# Fitting a nanobody to the helices and strands of a TonB domain

A protein surface where helices meet strands poses two chemical problems at once. Its greasy side chains need covering, while its backbone and charged groups need partners to replace any water that is pushed aside. Our site is such a surface, on a TonB C-terminal domain-containing protein from Flavobacteriaceae, and our binder is a nanobody (VHH).

Target sequence: MKKTLFILILLLTTAPSFAQQGVTVNGNTISSREIAPVWIGCEGTEKEKKECFNQQLVAHMKQHYKFPKDASGNYIRGKAVVSFNINEEGKVDILKVEGPKQALNEEAKRIISLIPKMKPGERAGKPISVKYTTPFTF

Starting nanobody: QVQLVESGGGLVQPGGSLRLSCAASRSLSYFYSVGWYRQAPGKERESVASHNLFGGFEYADSVKGRFTISRDNAKNTVYLQMNSLKPEDTAVYYCTTSGLLSDETSWGQGTQVTVSS

Modelled complex:
Amino acid sequence: MKKTLFILILLLTTAPSFAQQGVTVNGNTISSREIAPVWIGCEGTEKEKKECFNQQLVAHMKQHYKFPKDASGNYIRGKAVVSFNINEEGKVDILKVEGPKQALNEEAKRIISLIPKMKPGERAGKPISVKYTTPFTF
Amino acid sequence: QVQLVESGGGLVQPGGSLRLSCAASRSLSYFYSVGWYRQAPGKERESVASHNLFGGFEYADSVKGRFTISRDNAKNTVYLQMNSLKPEDTAVYYCTTSGLLSDETSWGQGTQVTVSS
């Protein structure tokens, strides 16, 4: 019997209906189990907290996105990529925003910066910074 | 956890149309995006269409102008209208949902579309 790594589990090779809990590493470390940041008010199992986090984030984006318009009054469409941390205090730090349209870059930065403080991620009981890089299509 | 159930696939002649439906077990408002992927025999799975919370649509170049993604939030249902079908559209079509900061994508079991004379 071998549970360690359950290398097969991970993922890439089998049915899309399961997700393998892997160790997310900010560096080269393989072993310590990392606990994701928790949006304040989310409760339950780690899986339920992760689902709740995604739901809260979606609601946050819907509440705050202001649909920038150009000089002609048309909605500006395009892509932006935002990199940010949820740091050891549970606060958002913006690392980088990239995209061809400055108005969308500014709006993406603004709505991510408004994400409220949350419980930080942890490894071995210690707070850690967790990095996210996410594309947006506006 | 969301369950996604596709329907509406089948055999159709070239030039024909099909409408795929995907019933979700919870509100579509929980997700950043909804979409459709397809996988043809011997090929990698590819994105076909998606629609996100910002109102953005994305379509594969090979289907632009022929396929339309839509949704009915009251029915928790995602649709793919497929017109002017071609043999190269033959594939298993999968309904998907995704969160914003999660690399987890939820997948249906797929529905077969076959375009053949």

All structures and outcomes here come from a prediction model, not from measurement, and real binding may differ. Residues are numbered sequentially along each chain, not by an antibody scheme. Each mutant is built on and compared with the parent sequence, meaning the best design so far.

## 1. Y32M

Q: The binder's Y32, in CDR1, hydrogen bonds to the backbone of target T137. Is Y32M deleterious to binding?

A: Yes, it is predicted to be strongly deleterious, and the parent sequence stays. The model cannot place this mutant with confidence. Methionine lacks tyrosine's hydroxyl, so in this background the lost hydrogen bond may matter.

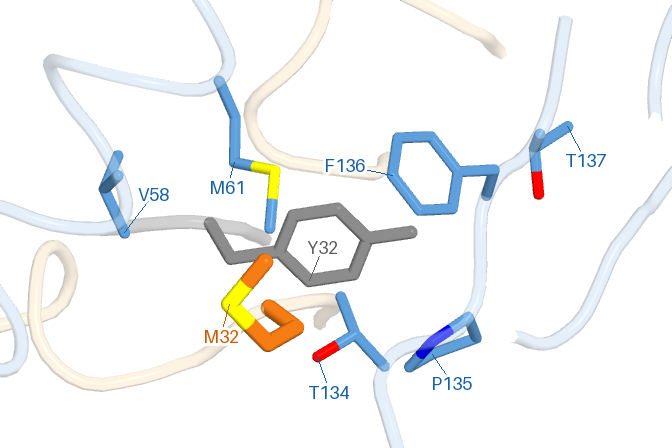
Y32M near target M61 and T134 to T137, with the old side chain gray, the new one orange and target residues blue. In every panel, a dashed line is a polar contact in that particular model; a bond that most other predictions lack is treated as absent in the text.

## 2. Y30G

Q: The binder's Y30, also in CDR1, rests against target Q55. Is binding preserved, improved or reduced following Y30G?

A: Preserved, in the prediction, and the mutation is not carried forward. Glycine only grazes target Q55 and V58, but the backbone of binder S29 gains a hydrogen bond to target K62. Either the ring contributes little here or the new bond compensates.

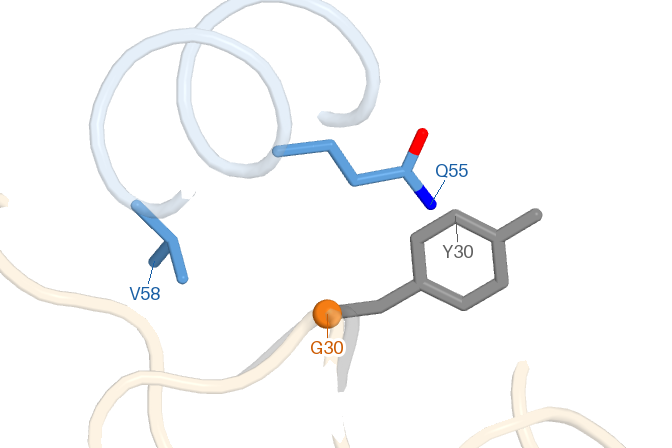
Y30G beside target Q55 and V58.

## 3. G56N

Q: The binder's G56, in CDR2, just brushes target R77, T137 and F138. Would the binder bind better or worse after G56N?

A: Better, the model predicts, and this becomes the parent sequence. Asparagine lies against target T137 and F138, plausibly filling space that glycine leaves empty, and the backbone of binder L101 gains a hydrogen bond to target N54. The gain comes even though binder F54 loses target I111, and binder E58 loses its salt bridge to target K79 and hydrogen bond to target T137.

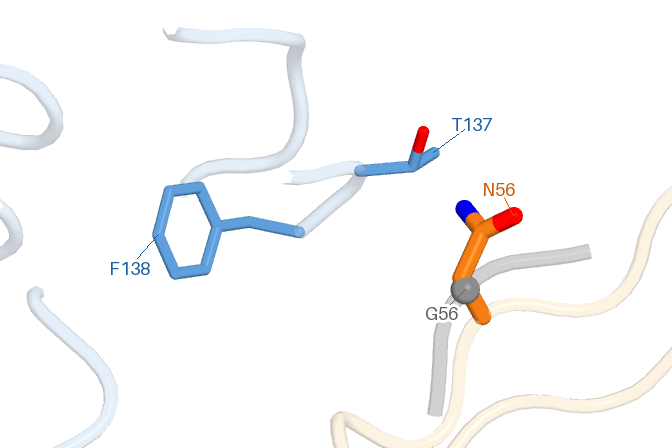
G56N beside target T137 and F138.

## 4. Y32M/S102T/D103P

Q: The binder's Y32 bonds to the backbone of target T137. In CDR3, S102 lightly touches target I9 and N54, and D103 leans on target I9. After Y32M/S102T/D103P, how well does this binder bind?

A: Probably better than before, by the model, and all three mutations join the parent sequence. The pose shifts. Binder M32 nestles against target M61, P135, F136 and T137. Binder T102 forms a backbone-to-backbone hydrogen bond with target T133, while P103 rests on that same residue. Binder E58 now makes a salt bridge with target R77.

Y32M does badly alone in the starting design, so context matters. Proline may steady CDR3 against the strand in a pose that suits methionine, but no single mutation can take the credit.

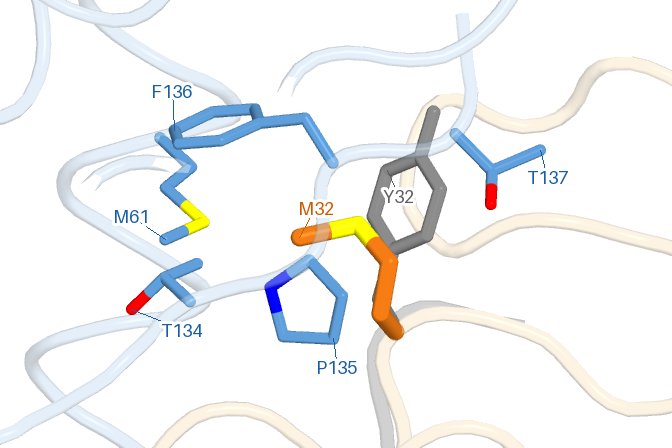
Y32M, in superposed binders, near target M61 and T134 to T137.

## 5. M32L/N56D/T102L

Q: The binder's M32 contacts target M61 and P135 to T137, its N56 now lies against target R77, and its T102 pairs with the backbone of target T133. Is M32L/N56D/T102L deleterious to binding?

A: Yes, severely so in the prediction, and the parent sequence stands. No reliable binding mode emerges. Branched leucine may fit poorly where flexible methionine sits, or the loss of threonine may disturb the backbone pairing, but the three changes cannot be separated.

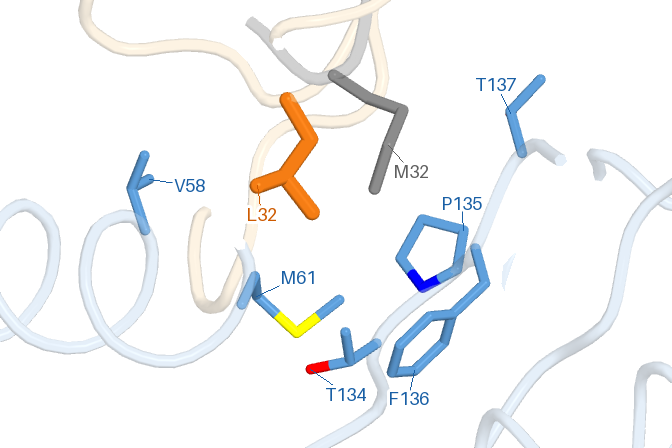
M32L near target V58, M61 and F136.

## 6. Y30V/F57S/L101E

Q: The binder's Y30 touches target E51 and N54, and its F57 skims target R77. Its L101 sits against target F53, L57 and Y132 and pairs with the backbone of target T133. Is binding preserved, improved or reduced following Y30V/F57S/L101E?

A: Greatly reduced, according to the model, which finds no convincing placement. We keep the parent sequence. L101E is a likely suspect, since it would put a charge among hydrophobic side chains, though two aromatic rings disappear too.

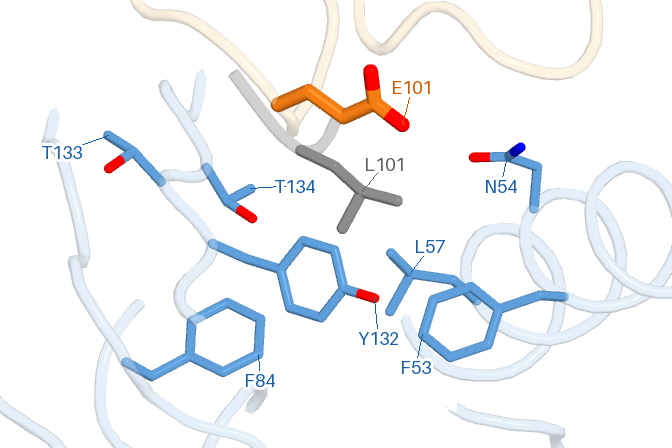
L101E, in superposed binders, near target F53, L57 and Y132.

## 7. L100E

Q: The binder's L100, in CDR3, contacts target N54 and makes a backbone hydrogen bond to target T134. Would the binder bind better or worse after L100E?

A: Much worse, the prediction suggests, so the mutation is dropped. The docking becomes uncertain with this one change. The position lies near target L57, V58 and M61, where a carboxylate would probably give up its water for little return.

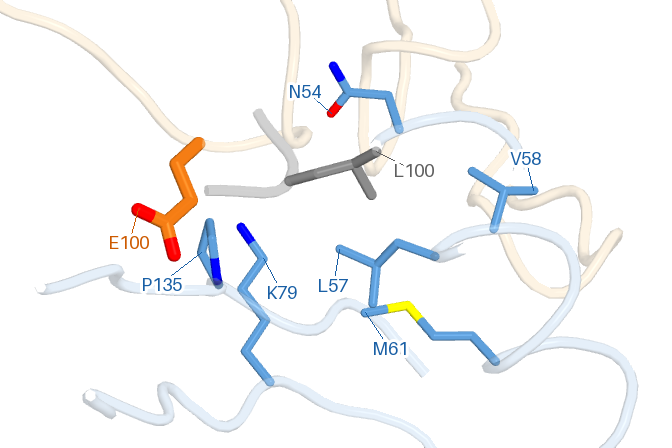
L100E, in superposed binders, near target N54, L57, V58 and M61.

## 8. Y30N/L100F/L101Q

Q: The binder's Y30 meets target E51 and N54, its L100 meets target N54 and T134, and its L101 covers target F53, L57 and Y132. After Y30N/L100F/L101Q, how well does this binder bind?

A: Probably far less well, as modelled, and the parent sequence is unchanged. There is no trustworthy complex to inspect. Phenylalanine may be too bulky at 100, or glutamine too polar at 101, and Y30N could also contribute.

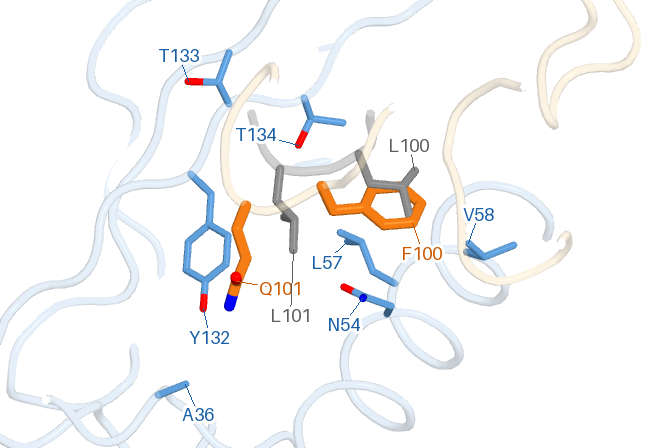
L100F and L101Q near target N54, L57, V58 and Y132.

## 9. S33N

Q: The binder's S33, in CDR1, makes only glancing contact with target T137. Is S33N deleterious to binding?

A: No, it is predicted to be advantageous, and it enters the parent sequence. Asparagine settles against target T137. Its extra reach probably closes a small gap while keeping the position polar, which suits a threonine neighbor.

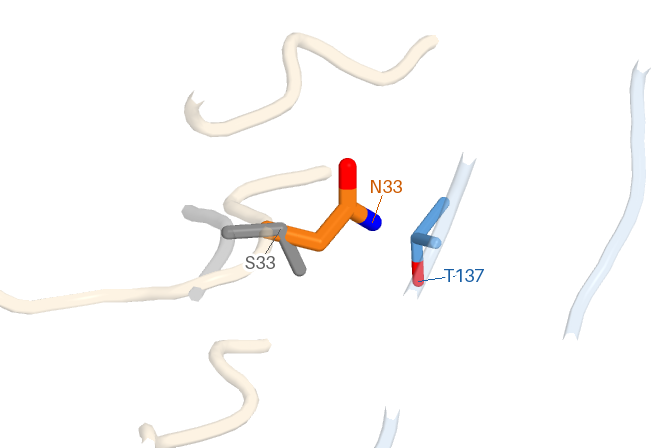
S33N beside target T137.

## 10. F54Y/N56D/T105Q

Q: In CDR2, the binder's F54 is nestled among target M61, Y65, F136 and F138, and its N56 touches target F67 and R77. Its T105, in CDR3, has no lasting target contact. Is binding preserved, improved or reduced following F54Y/N56D/T105Q?

A: Sharply reduced in the prediction, with no dependable docking, so the parent sequence remains. The added hydroxyl at 54 may be hard to bury in that pocket. N56D also appears in mutant 5, so it is a suspect too, even though a nearby arginine might seem to welcome an acid.

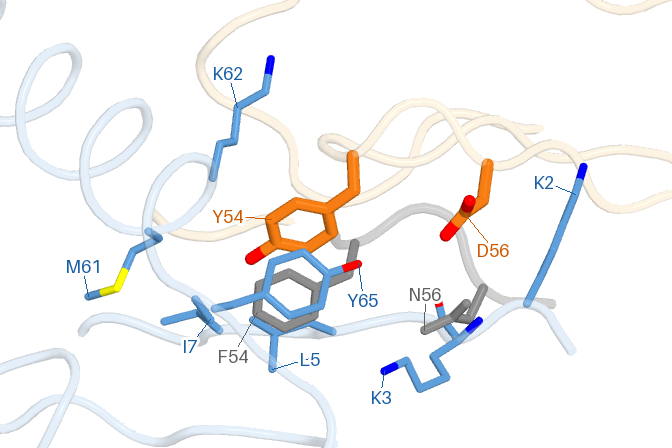
F54Y and N56D with target residues including M61, K62 and Y65.

## 11. F54G

Q: The ring of binder F54 contacts target M61, Y65, F136 and F138. Would the binder bind better or worse after F54G?

A: Far worse, by prediction, and the mutation is discarded. The model no longer settles on a pose. Glycine would leave the aromatic pocket empty and loosen the loop, which suggests that this phenylalanine is an anchor.

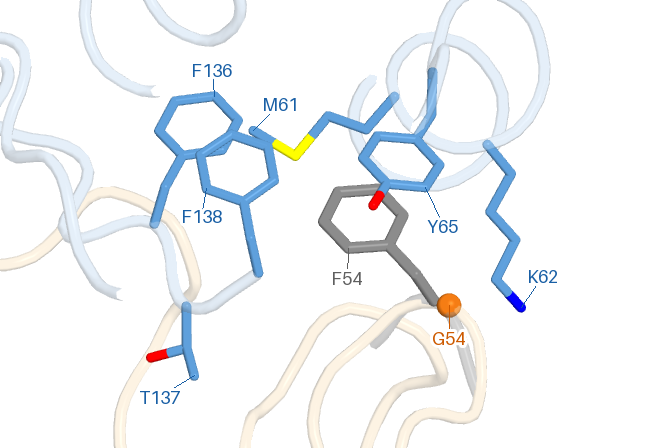
F54G, in superposed binders, near target M61, Y65, F136 and F138.

## 12. Y30E/N52D/T105R

Q: The binder's Y30 now hydrogen bonds to target E51 and Q55, its N52 bonds to the backbone of target T137, and its T105 has no steady partner. After Y30E/N52D/T105R, how well does this binder bind?

A: Probably much less well, the model indicates, and the parent sequence holds. The placement is unreliable. Glutamate at 30 could be repelled by target E51, and aspartate at 52 lacks asparagine's side-chain hydrogen bond donor, but neither is tested alone.

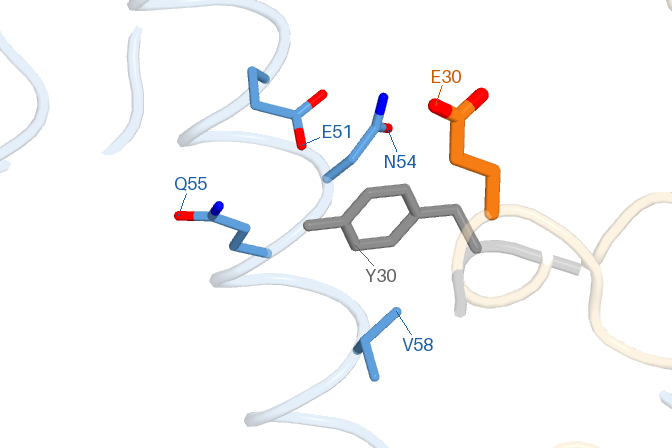
Y30E, in superposed binders, near target E51, N54 and Q55.

## 13. N33Q/E58Q/L100S

Q: The binder's N33 touches target T137, its E58 forms a salt bridge with target R77, and its L100 lies on target L57 and bonds to target T134. Is N33Q/E58Q/L100S deleterious to binding?

A: Yes, it is expected to be very harmful, and we stay with the parent sequence. No credible pose is found. The mutant gives up both a charge pair and hydrophobic bulk, and lengthens residue 33. Any of these could be responsible, although L100E already points to position 100 as sensitive.

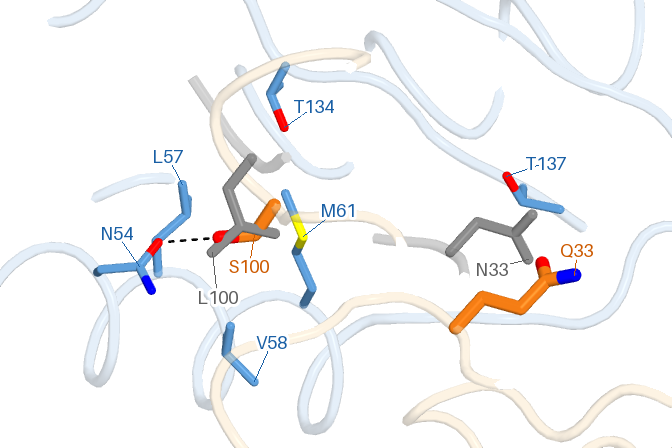
L100S and N33Q with target L57, M61, T134 and T137.

## 14. N33L/L101R/T105F

Q: The binder's N33 rests on target T137, its L101 engages target F53, L57, Y132 and T133, and its T105 has no regular contact. Is binding preserved, improved or reduced following N33L/L101R/T105F?

A: Heavily reduced, the model predicts, so none of these is kept. The binder docks differently: its L33 meets target K62 and Q63, its F105 meets target I7, K62 and F67, and its R101 finds no stable partner. Arginine probably suits the hydrophobic patch poorly, while the new greasy residues may encourage another pose.

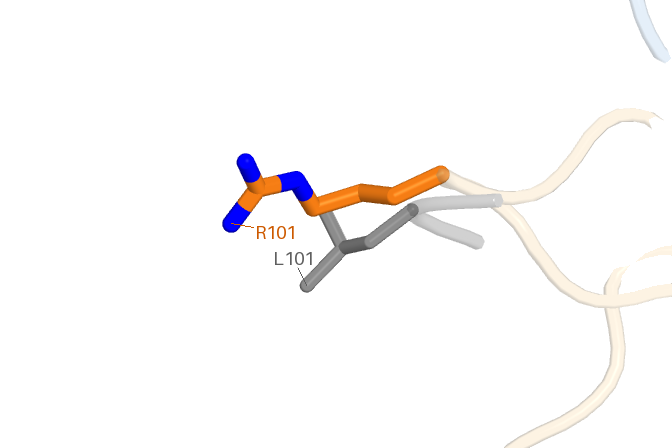
L101R in superposed binders, with no target residue drawn.

## 15. S98D

Q: The binder's S98, in CDR3, only grazes target P135 and T137. Would the binder bind better or worse after S98D?

A: Neither, it should be similar by prediction, and the parent sequence is retained. Aspartate does form a salt bridge with target K79. The cost of stripping water from the two charges may cancel their attraction.

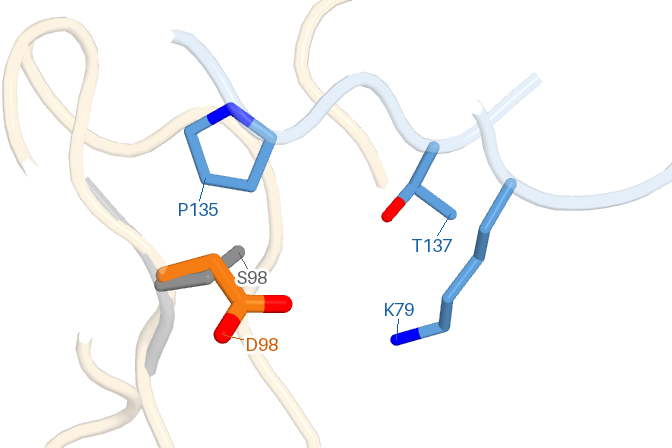
S98D near target K79, P135 and T137.

## 16. Y30L/P103V/T105I

Q: The binder's Y30 bonds to target E51 and Q55 and touches target N54, its P103 rests on target T133, and its T105 lacks a steady contact. After Y30L/P103V/T105I, how well does this binder bind?

A: Probably far less well, in the model, and the parent sequence stays. Binder L30 retains only contact with target Q55, V103 merely brushes target V81, T133 and P135, and I105 still has no partner. Binder L101 also loses its backbone pairing with target T133. Removing proline may loosen CDR3, though the lost tyrosine bonds could matter as well.

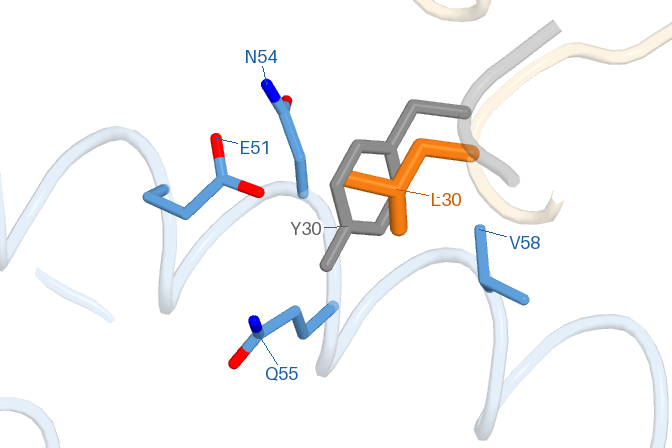
Y30L near target E51, N54, Q55 and V58.

## What this target wants

The best design is mutant 9, which carries Y32M/S33N/G56N/S102T/D103P. It has a confidently modelled interface and is predicted to bind far better than the starting nanobody.

Final nanobody: QVQLVESGGGLVQPGGSLRLSCAASRSLSYFMNVGWYRQAPGKERESVASHNLFGNFEYADSVKGRFTISRDNAKNTVYLQMNSLKPEDTAVYYCTTSGLLTPETSWGQGTQVTVSS

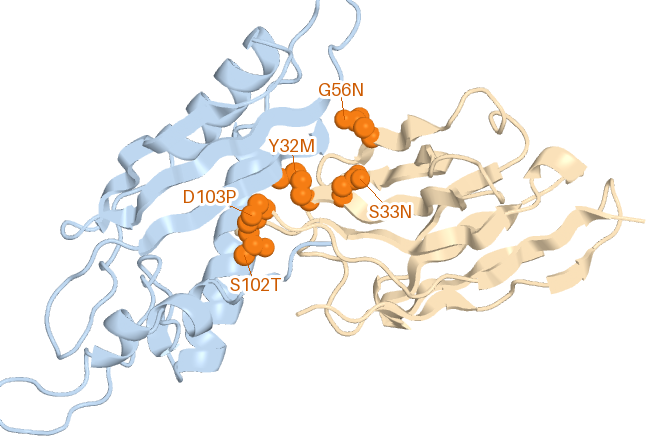
The final complex, with the target pale blue, the binder pale orange and side chains that differ from the start as orange spheres.

The predictions favor a hydrophobic center. Binder F54 fills the pocket of target M61, Y65, F136 and F138, flanked by binder L53 and M32, while binder L100 and L101 cover target L57 and the neighboring F53 and Y132. The evidence is most direct for the ring at 54 and the leucine at 100, both changed singly. Methionine at 32 is favored only in the company of other mutations.

Around that center, the predictions favor backbone hydrogen bonds from binder residues 100 to 102 to target T133 and T134, with proline at 103. They also favor asparagines at binder 33 and 52 by target T137, and at 56 by target F67 and R77. Binder E58 pairs with target R77. Binder Y30 bonds to target E51 and Q55, although it is dispensable in the starting design.

The modelled results argue against emptying the aromatic pocket or putting a charge at binder 100 and, less directly, against polar or charged side chains at 101. An extra salt bridge to target K79 brings no clear predicted gain, whereas modestly enlarging the small binder residues at 33 and 56 does.